The binder covers a face of β-strands and adjoining loops on a fibronectin type-III domain of human Sushi, nidogen and EGF-like domain-containing protein 1. This surface mixes aromatic, aliphatic, polar and charged side chains.

Target sequence: PPTALKMERVEESGVSISWNPPNGPAARQMLDGYAVTYVSSDGSYRRTDFVDRTRSSHQLQALAAGRAYNISVFSVKRNSNNKNDISRPAVLLARTRPR

The starting design, an 85-residue helical minibinder, is our first lead: HSLSESELHRIQEQFAEIGDDFVRREKRKGRKSFSRRALRRLRRRLERARRRFIREYGVDDAESERRISQAANVALQIAKWNISQ

Backbone model:
């Protein structure tokens, strides 16, 4: 799974996150990208964004102010396997700034 | 036609939206996992979308088809994770 998932910046309507890219060229070669899922704590908002394999950061936008979000980052494997196409996620709880 | 990276990204997002819709529906019912019937419906919706994307984008090479199929499977697996959260 991705490691060192952290918040870089927290705003009223957005959160920037970052993580460590995979170590070594073989691991990078197997990597097809990342999926970032974020869910408001009350479950009313859910979205998944896909992030290119060359990136290790992402900006979550259009979030409600003063709201908590559960963020999950999955690595996506290049080779298809019904049981192992995605990693276990790195997870983070973030709260946007109040208005 | 071989699928471009930007076209694949758009397809991935559309598959993700299908999965997210199913998760929202099941969570409104208080469920923490898909029933056999719900999972069958999700697989069917993803399969219909896969066929539509291949047709609409004019995909004719095996690697592009494989990548589309992988994207559908990734969306399914993410939905199965998300419903349990």
């Amino acid at each position: 799974p991705p490691t060192a998932l952290k918040m870089e910046r927290v705003e009223e309507s957005g959160v920037s996150i970052s993580w460590n890219p995979p170590n070594g060229p073989a691991a990078r070669q197997m990597l097809d990208g990342y999926a970032v899922t974020y869910v408001s704590s009350d479950g009313s908002y859910r979205r998944t964004d896909f992030v290119d394999r060359t990136r290790s950061s992402h900006q979550l936008q259009a979030l409600a102010a003063g709201r908590a979000y559960n963020i999950s980052v999955f690595s996506v494997k290049r080779n298809s396997n019904n049981k192992n196409d995605i990693s276990r996620p790195a997870v983070l709880l973030a709260r946007t700034r109040p208005r | 036609h071989s699928l471009s990276e930007s076209e694949l990204h758009r397809i991935q997002e559309q598959f993700a939206e299908i999965g997210d819709d199913f998760v929202r529906r099941e969570k409104r019912k208080g469920r923490k996992s898909f029933s056999r019937r719900a999972l069958r419906r999700l697989r069917r919706r993803l399969e219909r979308a896969r066929r539509r994307f291949i047709r609409e984008y004019g995909v004719d090479d095996a690697e592009s088809e494989r990548r589309i199929s992988q994207a559908a499977n990734v969306a399914l697996q993410i939905a199965k994770w998300n419903i349990s959260q």

All structures and binding effects here come from computation rather than measurement.

## Leucine at 78

What does p.Ile78Leu, which merely moves a side-chain branch in helix 3, do? Predicted binding is much weaker. Binder Ile78 rests against target Ile86, whereas the mutant cannot be placed reliably on the target. Isoleucine's exact shape may matter, since hydrophobicity hardly changes.

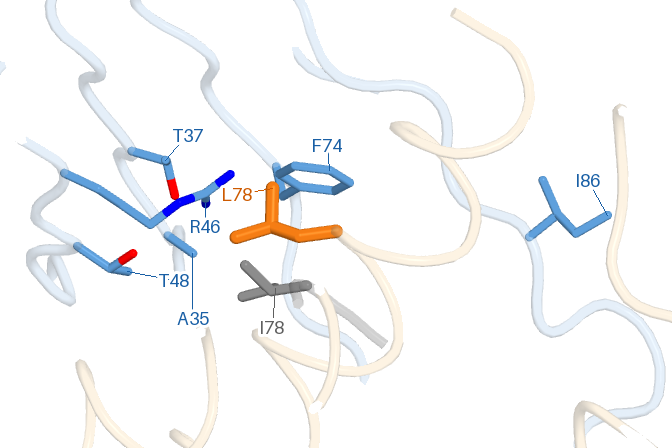
The p.Ile78Leu site, with the old side chain gray, the new one orange, and target residues including Phe74 and Ile86 blue. The close-ups each come from a single predicted structure, whose polar contacts are dashed; the text goes by what most predictions agree on, which may be fewer bonds.

## Valine at 67

How does p.Arg67Val, earlier in helix 3, fare? It is computed to be unfavorable. Binder Arg67 forms a salt bridge with target Asp32; short, neutral valine finds no lasting partner, and the binder shifts position.

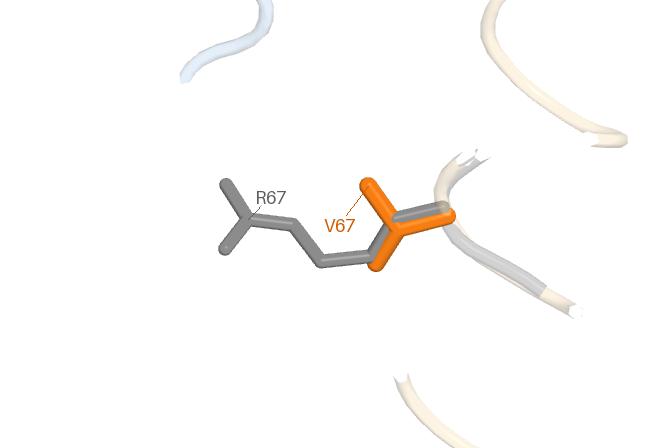
The p.Arg67Val site, with the old binder overlaid on the new pose and no target residue near enough to draw.

## Glycine at 67

And if p.Arg67Gly removes that side chain altogether? The mutant is less likely to bind, by the model. Again the bridge to target Asp32 disappears and the binder moves. A new salt bridge between binder Asp20 and target Arg46 apparently cannot compensate.

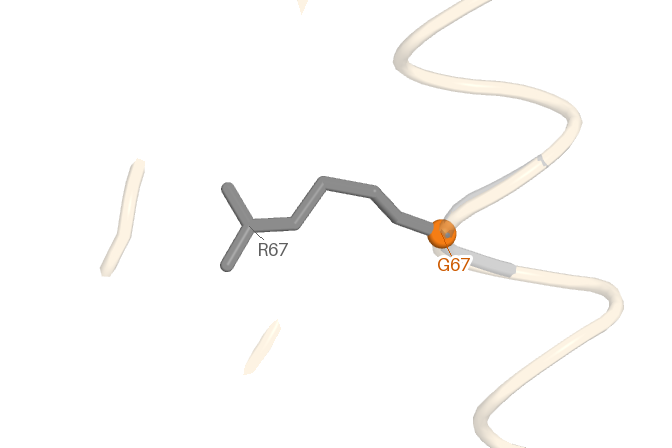
The p.Arg67Gly site, with the old binder overlaid on the new pose and no target residue in range.

## Methionine at 81

What follows from p.Trp81Met, late in helix 3? It is predicted to be severely damaging. Binder Trp81 lies against target Phe74 and Pro89, but methionine yields no dependable arrangement of the complex. A flexible chain probably cannot replace a broad, flat surface against those rings.

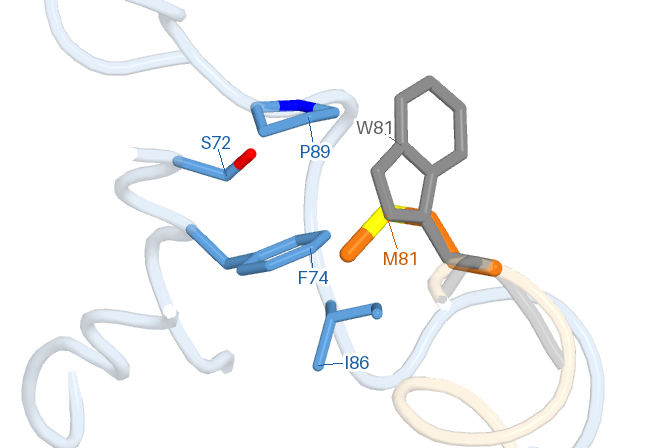
The p.Trp81Met mutant overlaid on the earlier pose, with target Ser72, Phe74, Ile86 and Pro89.

## Tryptophan at 82

What about adding a ring next door, with p.Asn82Trp? Predicted binding is weaker. Binder Asn82 only grazes target Thr37, Arg46 and Phe74, while tryptophan settles against Arg46. Other contacts rearrange, and binder His9 loses its packing against target Phe50, so the added bulk may disturb the wider fit.

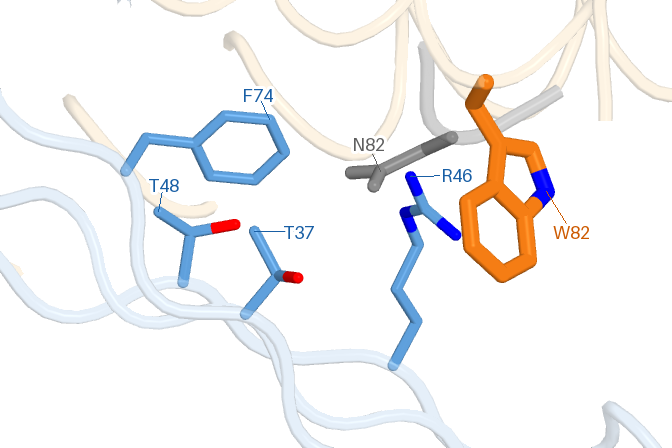
The p.Asn82Trp substitution beside target Thr37, Arg46, Thr48 and Phe74.

## Methionine at 70

How does helix 3 respond to p.Gln70Met? The substitution is computed to be highly unfavorable. Binder Gln70 hydrogen-bonds to the backbone of target Lys77 and Arg78, and the mutant has no trustworthy placement. Methionine is similar in length but lacks the amide, which suggests that those bonds anchor the helix.

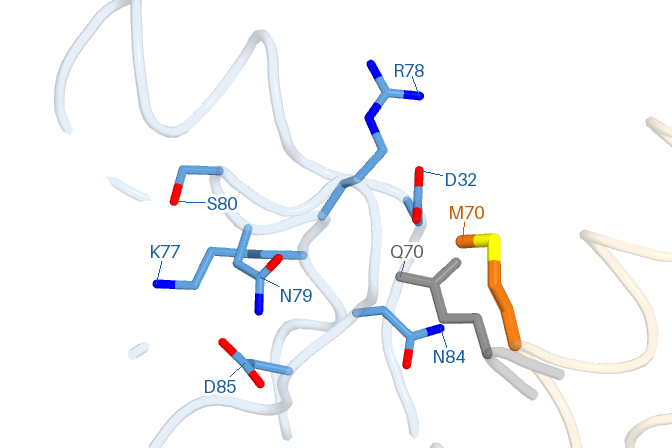
The p.Gln70Met substitution among target residues including Asp32, Lys77 and Arg78.

## Arginine at 74

Where does p.Val74Arg, one turn further along, take us? By the model, to a mutant less likely to bind. Binder Val74 nestles among target Phe50, Val76 and Ile86. Arginine keeps Val76, reaches target Asp85 and forms a salt bridge with Asp32, but gives up the other two hydrophobic partners, seemingly a poor trade.

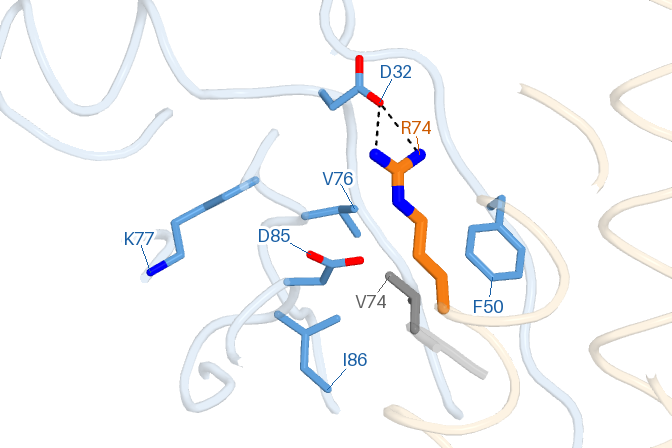
The p.Val74Arg substitution with target residues including Asp32, Phe50, Val76 and Ile86.

## Glutamine at 82

What does one extra methylene do in p.Asn82Gln? Predicted binding is stronger, and this mutant becomes the current lead. Where asparagine scarcely reaches, glutamine hydrogen-bonds to target Thr37 and Arg46, and binder Ile78 also gains contact with Thr37. Set beside tryptophan, this suggests that extra reach helps when it delivers a small polar group.

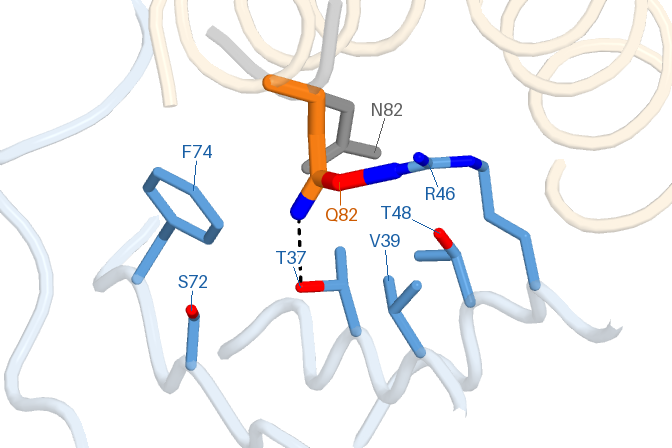
The p.Asn82Gln substitution facing target residues including Thr37 and Arg46.

## Glutamine at 13

Turning to helix 1, what should we expect from p.Glu13Gln? It is predicted to be highly advantageous and joins Gln82 in the current lead. Binder Glu13 sits near target Asp49, two negative charges together. Neutral glutamine instead hydrogen-bonds to Asp49 and to the backbone of target Thr48 and Phe50, while binder His9 regains its hold on Phe50. Exchanging repulsion for hydrogen bonds plausibly explains the gain.

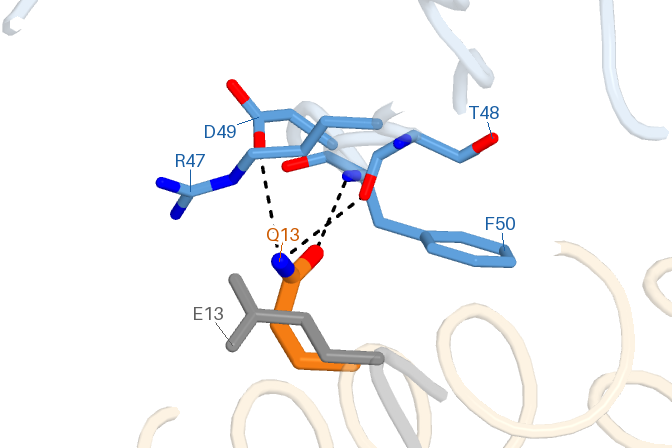
The p.Glu13Gln substitution alongside target Arg47, Thr48, Asp49 and Phe50.

## Glutamate at 20

Does p.Asp20Glu, lengthening an acid in helix 1, make any difference? It is computed to be favorable, and the current lead takes it on. Both acids touch target Arg46 and Arg47 and hydrogen-bond to Thr48, so the local contacts do not explain the gain. Elsewhere, binder Trp81 gains packing with target Val91 and binder Gln82 with target Arg46, although binder Gln13 loses its bonds to target Asp49 and Phe50.

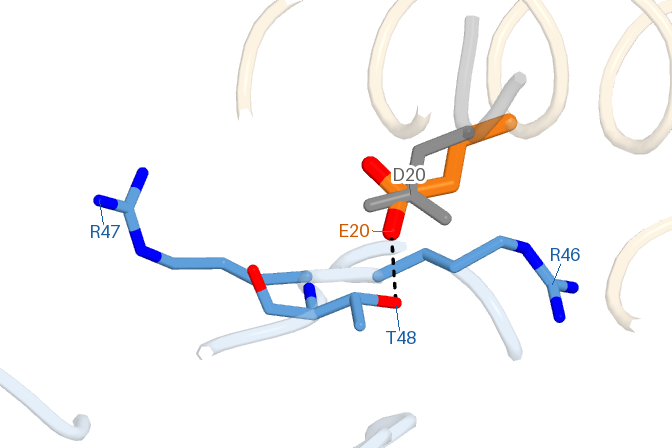
The p.Asp20Glu substitution next to target Arg46, Arg47 and Thr48.

## Alanine at 83

What happens when p.Ile83Ala trims a side chain near the end of helix 3? Predicted binding is weaker than the current lead's. Neither residue touches the target consistently, so direct contacts offer no explanation. Distant binder His9 loses its packing against target Phe50, hinting at an indirect effect.

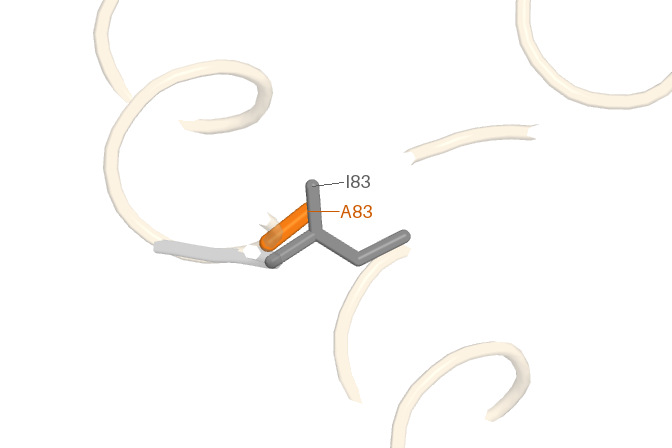
The p.Ile83Ala site, with no target residue near enough to draw.

## Glutamate at 73

How is p.Asn73Glu, a new charge in helix 3, received? It is predicted to be damaging. Binder Asn73 just brushes target Asn82 and Asp85. Glutamate presses against Asp85, and binder Gln77 loses its hydrogen bonds to that residue. Bringing two acids together probably unsettles the hold on this loop.

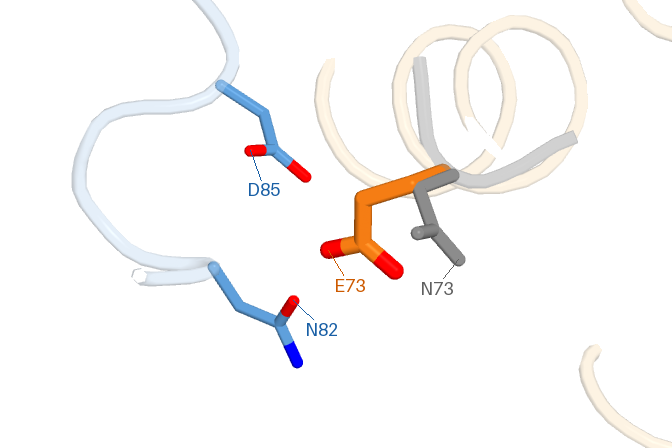
The p.Asn73Glu substitution near target Asn82 and Asp85.

## Threonine at 74

What if p.Val74Thr keeps the shape but swaps a methyl for a hydroxyl? The mutant is far less likely to bind, by the model. In the current lead, valine contacts target Val76 and Ile86. Threonine touches target Phe50 and Val76 and hydrogen-bonds to Asn84, but leaves Ile86, while binder Arg66, Arg67 and Gln70 lose interactions with target Asp32. As with arginine, polarity seems ill suited here.

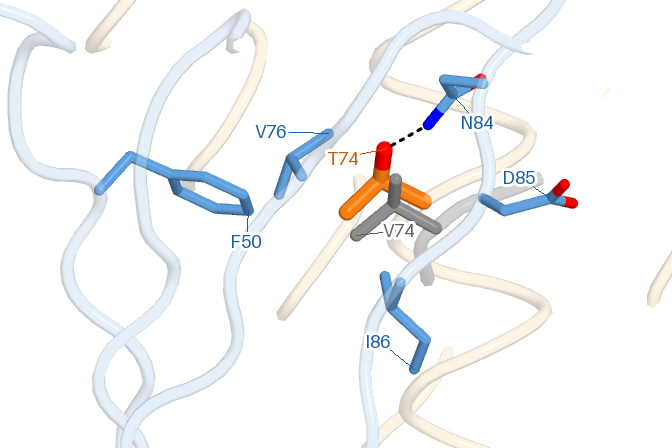
The p.Val74Thr substitution among target Phe50, Val76, Asn84, Asp85 and Ile86.

## Lysine at 67

What comes of exchanging one positive residue for another, in p.Arg67Lys? Predicted binding is much weaker. Arginine lies against target Asp32 in the current lead; lysine makes no persistent contact, and the binder shifts. Together with valine and glycine, this implies that arginine's reach and guanidinium group matter beyond charge alone.

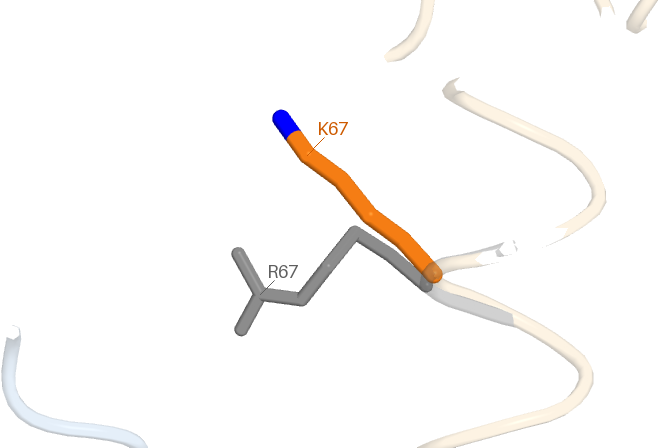
The p.Arg67Lys site, with the old binder overlaid on the new pose and no target residue close enough to show.

## Glutamine at 5

What is the effect of p.Glu5Gln, early in helix 1? It is predicted to be tolerated, with essentially no change, and the current lead keeps Glu5. A like-charge approach to target Asp52 becomes a hydrogen bond. The chemistry resembles that at binder position 13, and the contacts do not explain the different result.

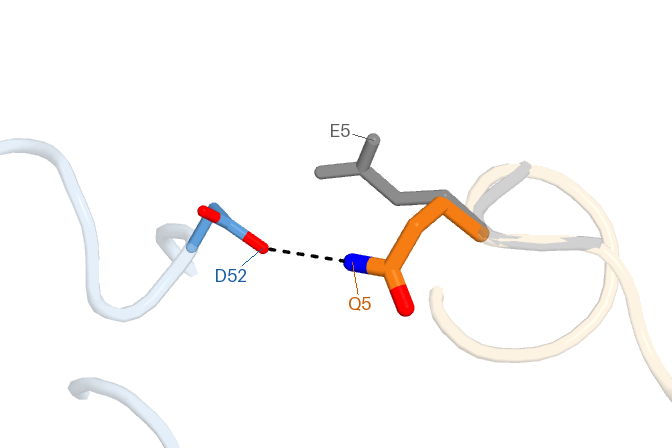
The p.Glu5Gln substitution opposite target Asp52.

## Alanine at 24

And p.Arg24Ala, toward the other end of helix 1? Predicted binding is about the same, so the current lead stands. Binder Arg24 lies near the similarly charged target Arg46, which alanine only skims. That repulsion may cost little, perhaps because long side chains can bend apart.

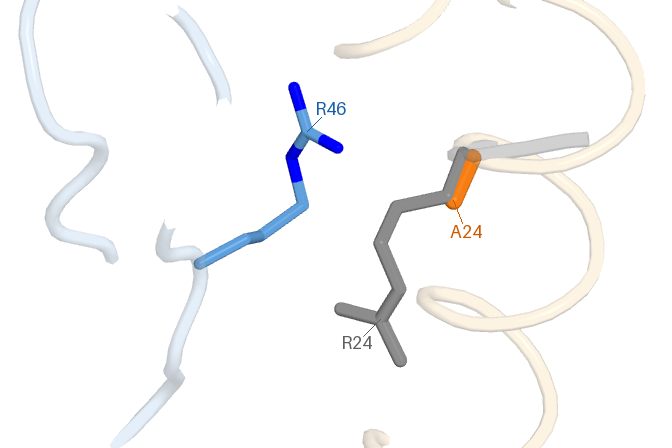
The p.Arg24Ala substitution beside target Arg46.

## What the target wants

The best design overall carries p.Glu13Gln/p.Asp20Glu/p.Asn82Gln, and its predicted binding is much stronger than the starting design's.

Final sequence: HSLSESELHRIQQQFAEIGEDFVRREKRKGRKSFSRRALRRLRRRLERARRRFIREYGVDDAESERRISQAANVALQIAKWQISQ

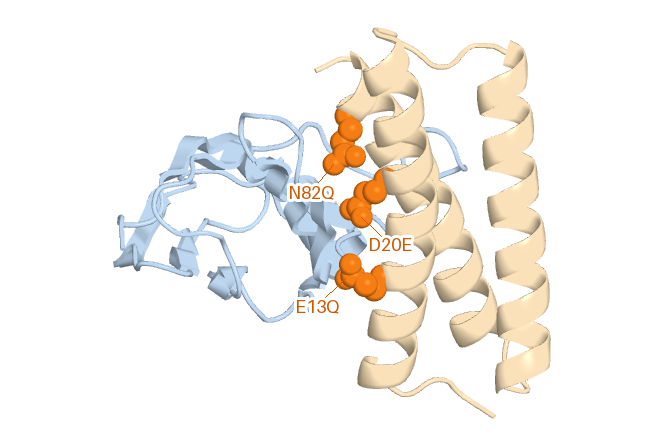
The whole final complex, with the target pale blue, the binder pale orange, and the side chains of p.Glu13Gln/p.Asp20Glu/p.Asn82Gln as orange spheres.

The predictions favor a closely fitted hydrophobic center on helix 3: nonpolar Val74 against target Val76 and Ile86, β-branched Ile78 against target Phe74, and aromatic Trp81 across target Phe74, Pro89 and Val91. Polar residues flank it. Binder Arg66, Arg67 and Gln70 gather around target Asp32, with Gln70 also bonding to target backbone. Binder Gln77 holds the loop around target Asp85, and binder Gln82 reaches target Thr37 and Arg46.

On helix 1, where His9, Gln12 and Ala16 cover target Phe50, the predictions favor a neutral amide at position 13 and the longer acid at position 20. They disfavor acids facing target Asp49 or Asp85, polar residues at binder position 74, a bulky ring at 82 and trimming Ile83. Relieving a like-charge pairing does not always improve predicted binding, and even conservative replacements for binder Arg67, Val74 and Ile78 are computed to be very costly.